The target is a lasso peptide biosynthesis PqqD family chaperone: MIRKQNISLHHTIVQGKGNIVSNMDGEKVMLSIQNGKYYNLGEMGGTIWDFIENPTSVTQLVAALISEYEVEQSTCEEQVISFLELLLEENLVEIVEGRNK

The starting nanobody, numbered sequentially along its chain: QVQLQESGGGLVQPGGSLRLSCAASGFTISGAAMYWVRQAPEKGLEWVSTINRKGGGTYYKDSVKGRFTVSRDNAKNTLYLQMNSLKPEDAAQYYCAKRNLLSIIRTWDELSRGQGTQVTVSS

Backbone model:
Amino acid sequence: MIRKQNISLHHTIVQGKGNIVSNMDGEKVMLSIQNGKYYNLGEMGGTIWDFIENPTSVTQLVAALISEYEVEQSTCEEQVISFLELLLEENLVEIVEGRNK
Amino acid sequence: QVQLQESGGGLVQPGGSLRLSCAASGFTISGAAMYWVRQAPEKGLEWVSTINRKGGGTYYKDSVKGRFTVSRDNAKNTLYLQMNSLKPEDAAQYYCAKRNLLSIIRTWDELSRGQGTQVTVSS
Repeated sequence: MIRKQNISLHHTIVQGKGNIVSNMDGEKVMLSIQNGKYYNLGEMGGTIWDFIENPTSVTQLVAALISEYEVEQSTCEEQVISFLELLLEENLVEIVEGRNK
Repeated sequence: QVQLQESGGGLVQPGGSLRLSCAASGFTISGAAMYWVRQAPEKGLEWVSTINRKGGGTYYKDSVKGRFTVSRDNAKNTLYLQMNSLKPEDAAQYYCAKRNLLSIIRTWDELSRGQGTQVTVSS
């Protein structure tokens, strides 16, 4: 059976607040005070983290990553979604509704 | 299947040099962040060096800066660690490791690595 996904290509994602973030040796590392946990997001994960400082769709993230990383589109989509779902599960990112003001 | 095979270790005198190699198969090393980690007897894995996916960003543990150089040969799909001015504290089993393209880790043990190659520095 296929697992239901919480994130789709059309979702818009933004950084959760309240995390301590730094670059260490070319990789993004994060301390969540809420979770009491340390995370190393790596270089590519750090790039995604930086893109979602402002609300960004999964489709936009994938487009930005394809030319920089040697990954086929459907593979990039799958990996980006899985990565974001891990972040969402840890309460490190948020799904944003609505763009109209 | 992803495989990593380290080689080039051996016995060297203090101040000597070794060049470690890591042959990769099942993926293209230019598309991945690659790492050298090491483990001395009865110690945990210790990060040594990182090279980013295109080779322009290299990073080193402070105690090896200026002595070690990480590089790769994309045509041979091989990662290297040139180790100069070796010290007794550098003696360890050295592993190359890769990060899955998008992963979150908390310890260096979570990376895929090879069998390692032993570096011994006689004092």

All structures and binding effects here are predictions from modelled interfaces, not measurements.

What do Y59R and L102I do to the starting nanobody?

Prediction: Predicted affinity falls sharply, so the start remains the working design. The binder's Tyr59 rests on target Asp25 and Gly26, while its Leu102, in CDR3, sits in a largely hydrophobic pocket formed by target Met44, Ile48, Gln79, Val80 and Phe83. Isoleucine branches closer to the backbone and may fit poorly there, but the mutant has no reliable pose to check.

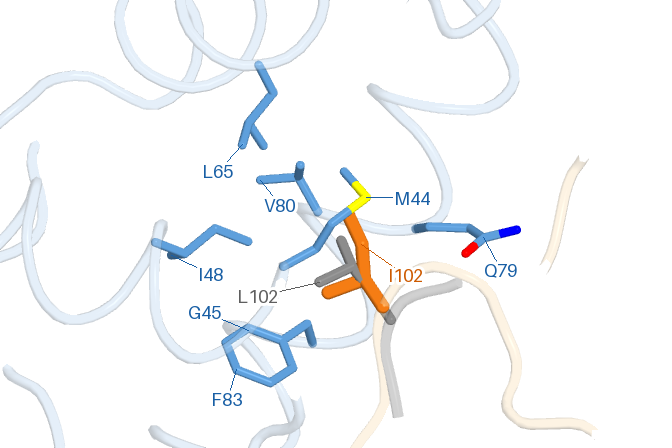
L102I, with the old side chain gray, the new one orange, and target residues including Met44, Ile48 and Phe83 blue. Here and below, any dashes link polar atoms that lie close in one sampled model; the text counts only contacts that most of the models share.

How does R53H in CDR2 fare with L101P in CDR3?

Prediction: The mutant ranks higher and becomes the working design. Arg53 leans on target Tyr69; His53 keeps that contact and adds hydrogen bonds to target Glu43 and Glu68. Pro101 retains target Gln79 but gives up Met44 and Val71. The new bonds or a stiffer loop could explain the gain.

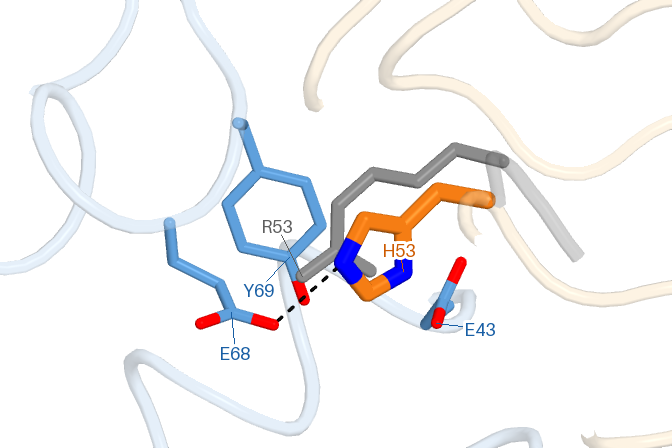
R53H beside target Glu43, Glu68 and Tyr69.

What about P101L with L102F?

Prediction: Predicted affinity decreases, and neither replacement is kept. Leu101 regains target Met44, and Phe102 reaches target Leu65 while keeping the other pocket contacts. The added contacts do not explain the loss, though the ring may crowd the pocket.

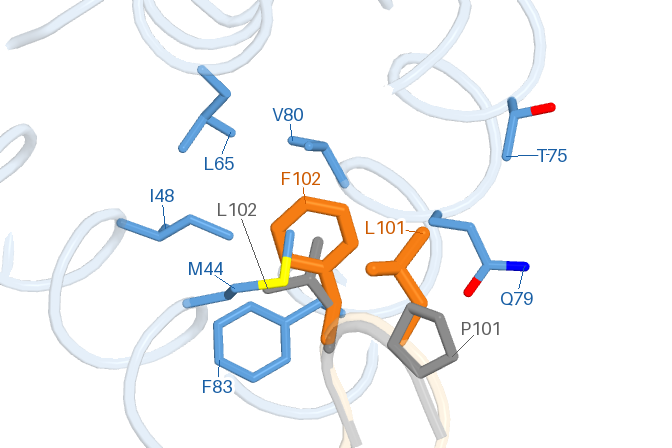
L102F and P101L among target Met44, Leu65, Gln79 and Phe83.

What follows from A32Y in CDR1 and Y59S in CDR2?

Prediction: The pair is predicted to destabilize the complex greatly and is dropped. Ala32 grazes target Glu43, while Tyr32 finds no lasting partner. The small Ser59 keeps target Asp25 but loses Gly26. The binder's Trp47 and His53 also lose target Asp25 and Glu68, respectively, suggesting a wider shift.

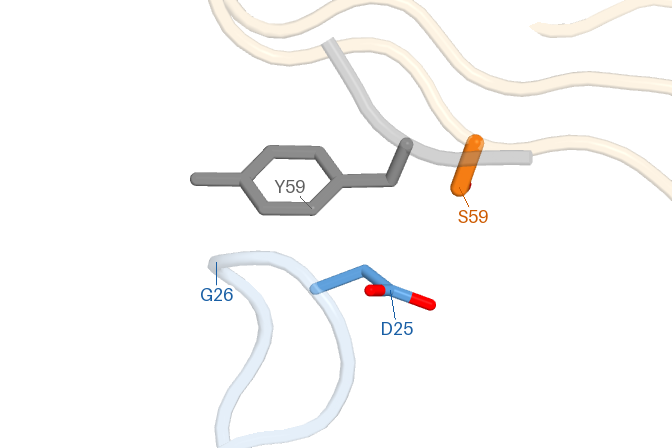
Y59S next to target Asp25 and Gly26.

How do G31D, A32L, A33L and H53F act together?

Prediction: This mutant ranks far lower, leaving the working design unchanged. Its placement is uncertain, but phenylalanine cannot make the side-chain hydrogen bonds of His53. The three small CDR1 residues skim target Glu43, Met44 and Tyr69, so extra bulk and negative charge may sit badly beside this acidic patch.

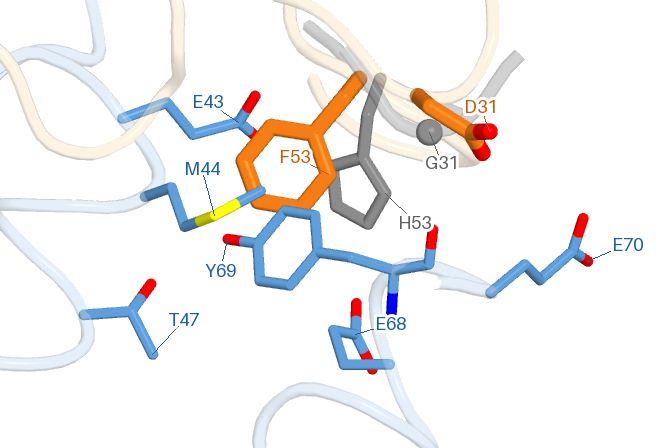
H53F and G31D, overlaid on the earlier pose, near target Glu43, Glu68 and Tyr69.

Where do N52Q, H53I, I105Y and R106T lead?

Prediction: Predicted affinity falls a long way, and all four are discarded. Gln52 gains a hydrogen bond to the backbone of target Asp25, Tyr105 keeps the backbone pairing with target Asn40, and Thr106 removes a positive charge near target Lys37. However, Ile53 loses histidine's hydrogen bonds, and salt bridges from binder Lys54 to target Glu68 and binder Arg99 to target Glu27 disappear. Those losses may outweigh any gains.

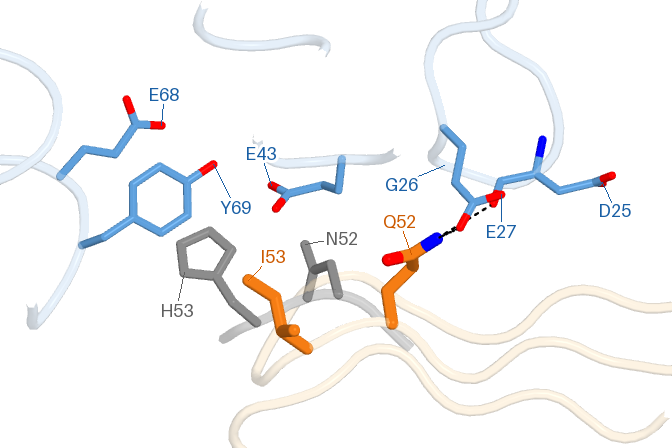
H53I and N52Q with target Asp25, Glu43 and Glu68.

What happens with Y35G, N52H, R99D and L102I?

Prediction: The set ranks much lower and is not kept. In the working design, Tyr35 hydrogen-bonds to target Glu27 and Arg99 forms a salt bridge with it. Glycine removes the first partner and aspartate reverses the charge of the second, a plausible cause, although no dependable pose emerges.

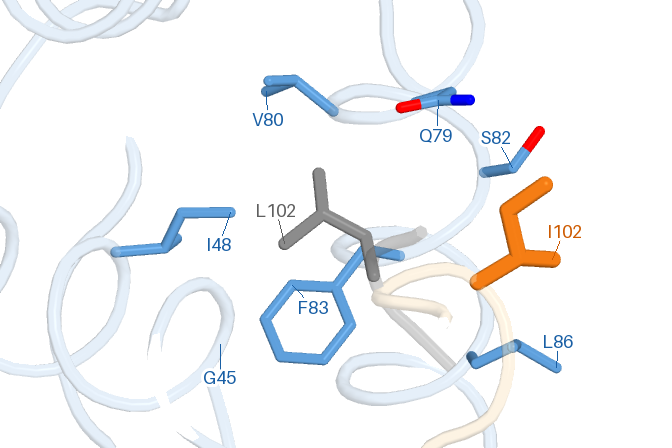
L102I near target Ile48, Val80 and Phe83.

What if N52L and H53R accompany P101L and L102F?

Prediction: Predicted affinity decreases, so the working design stands. Leu52 meets target Gly26 and Glu27, Arg53 forms a salt bridge with target Glu43, and both CDR3 replacements broaden their contacts. Yet binder residues 53 and 54 lose hold of target Glu68, which may count for more.

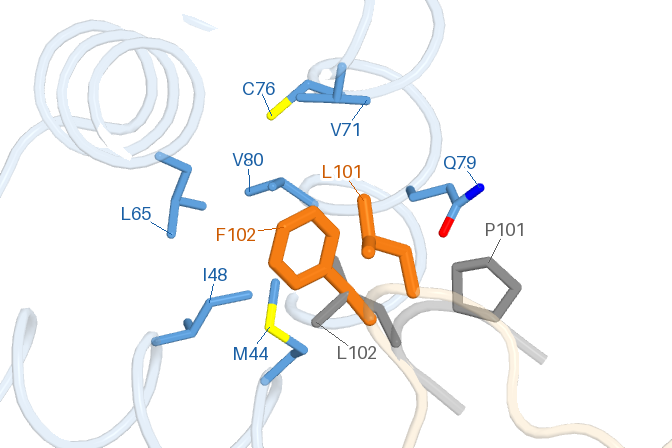
L102F and P101L amid target Met44, Val71, Cys76 and Gln79.

How does Y35K with P101Y compare?

Prediction: A large destabilization of the complex is predicted, and both are set aside. Lysine might seem a natural partner for target Glu27, but it lacks the ring that Tyr35 lays against that residue. Tyr101 adds bulk where proline meets target Gln79. Without a trustworthy pose, the cause stays open.

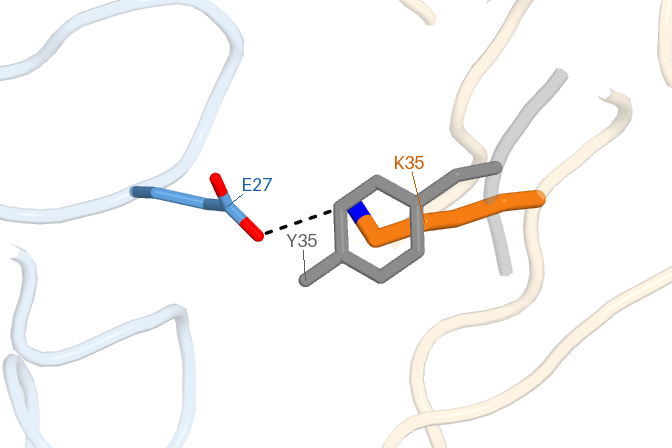
Y35K beside target Glu27.

What comes of A32N and S103H?

Prediction: Predicted affinity rises, and both join the working design. Asn32 loses alanine's faint contact with target Glu43. In CDR3, Ser103 brushes target Asn40 and Leu41, and His103 only Asn40. Binder Arg99 also slips off target Gly42, so the contacts do not explain the improvement.

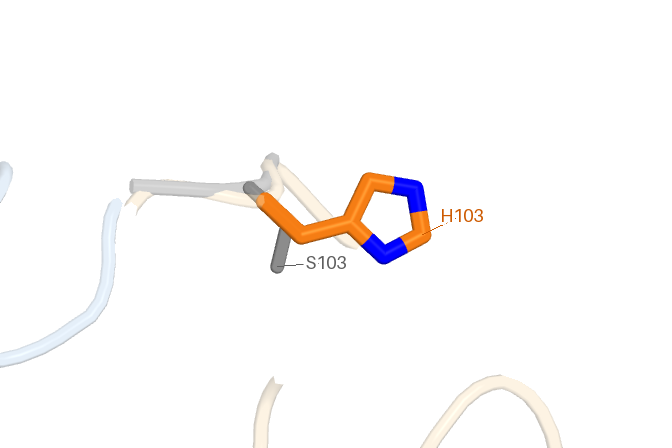
S103H, with no target residue close enough to draw.

What is the effect of S30K and R99H?

Prediction: Predicted affinity falls steeply, and neither carries forward. Binder Ser30 hydrogen-bonds to target Glu70, while Arg99 links target Glu27 and Asn40. The mutant cannot be placed reliably, but a shorter, mostly neutral histidine is unlikely to do arginine's job.

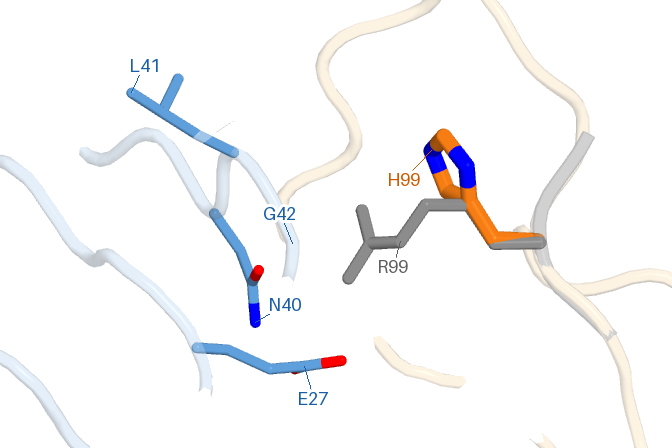
R99H, superimposed on the earlier pose, with target Glu27 and Asn40.

How do I29V, H53I, L102F and R106T fare?

Prediction: They rank far lower and are dropped. Binder position 29 has no stable contact either way, and Thr106 only grazes target Tyr38. Ile53 loses target Glu68, Phe102 loses target Phe83, and the neighbouring Pro101 leaves target Gln79. Despite new CDR2 contacts with target Glu43, the larger ring may unsettle CDR3.

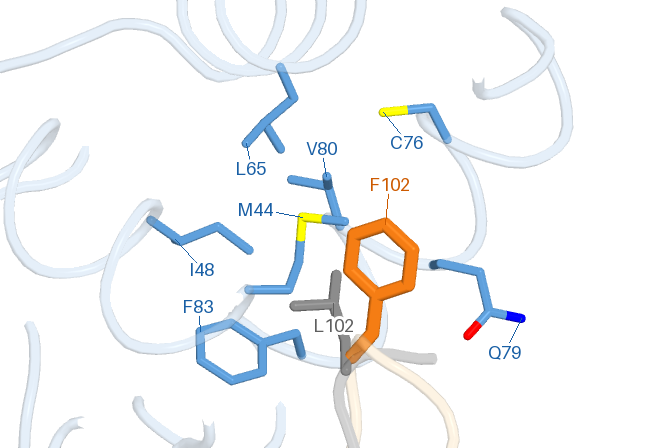
L102F among target Met44, Ile48, Val80 and Phe83.

What about S30M with L102V?

Prediction: Predicted affinity decreases greatly, so the working design stays. Met30 forfeits the hydrogen bond to target Glu70, and Val102 no longer reaches target Ile48 or Val80. Valine seems too short for the pocket, though either loss could matter.

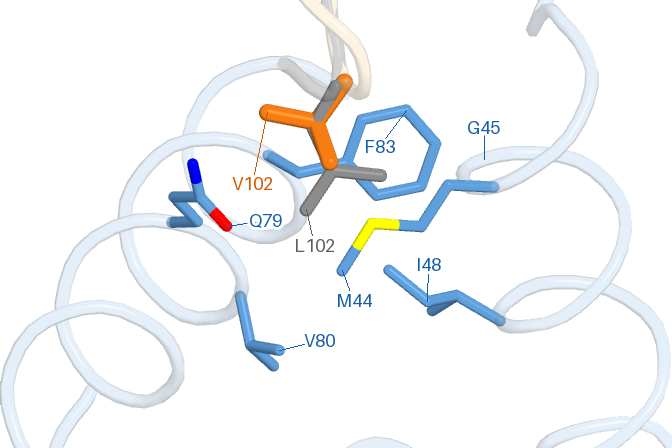
L102V with target Met44, Ile48, Val80 and Phe83.

What do Y35E and Y59N bring?

Prediction: The mutant ranks much lower and is discarded. It has no convincing pose, but both replacements remove rings that lie against the target's Asp25 to Glu27 stretch. Glu35 could also repel target Glu27.

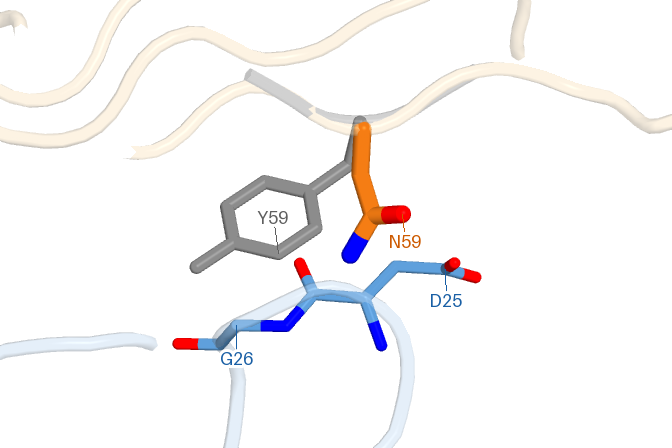
Y59N, laid over the earlier pose, near target Asp25 and Gly26.

How does H53Q combine with L102I?

Prediction: The two are predicted to destabilize the complex severely and are not retained. Glutamine may not reproduce histidine's bonds to target Glu43 and Glu68. As with the earlier Ile102 mutants, the pose is unresolved, which casts suspicion on isoleucine without isolating it.

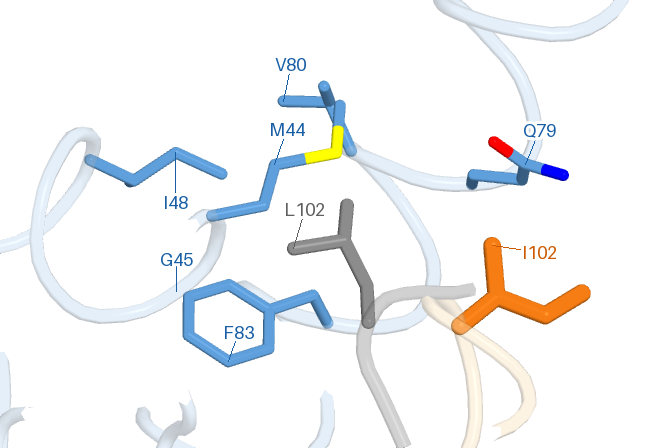
L102I, overlaid on the earlier pose, among target Met44, Ile48 and Phe83.

What happens when CDR2 takes N52R, H53I, G57T and Y59F?

Prediction: Predicted affinity increases, and all four are kept. Where Asn52 only brushes target Glu43, Arg52 forms a salt bridge. Ile53 gives up histidine's side-chain hydrogen bonds but adds target Met44 and keeps Glu43 and Tyr69. Phe59 preserves the contacts with target Asp25 and Gly26, while Thr57 has no steady partner. Ile53 also appears in much poorer mutants, so its value probably depends on its company, perhaps Arg52.

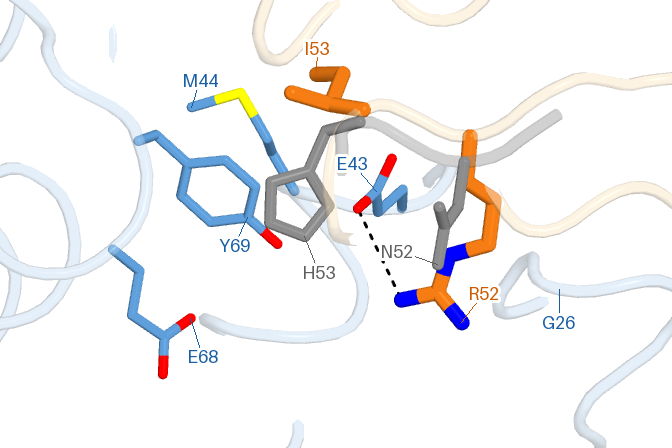
H53I and N52R beside target Gly26, Glu43, Met44 and Tyr69.

The best design overall ranks far higher than the start and carries A32N, N52R, R53I, G57T, Y59F, L101P and S103H: QVQLQESGGGLVQPGGSLRLSCAASGFTISGNAMYWVRQAPEKGLEWVSTIRIKGGTTFYKDSVKGRFTVSRDNAKNTLYLQMNSLKPEDAAQYYCAKRNPLHIIRTWDELSRGQGTQVTVSS

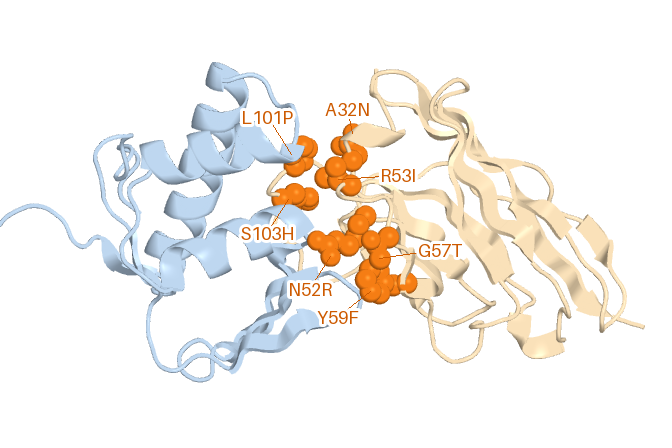
The final complex, with the target pale blue, the binder pale orange, and side chains that differ from the start as orange spheres.

What does this target want from a binder? Every mutant combines replacements, so preferences at single positions are inferences. The predictions favor a hydrophobic CDR3 against the target's helices: Leu102 in the pocket, Pro101 beside it, and Ile104 on target Phe83, Leu86 and Leu87. The backbone of binder residue 105 pairs with the target strand at Asn40.

Around that core, they favor positive charges and hydrogen-bond donors facing the target's acids: binder Tyr35 and Arg99 for Glu27, Arg52 for Glu43, and Lys54 for Glu68. Binder position 53 suits histidine, or isoleucine alongside Arg52, and aromatic rings at 47 and 59 cover the target's Asp25 loop. The predictions argue against replacing the binder's Tyr35 or Arg99, removing its ring at 59, or swapping its Leu102 for a shorter, bulkier or differently branched side chain.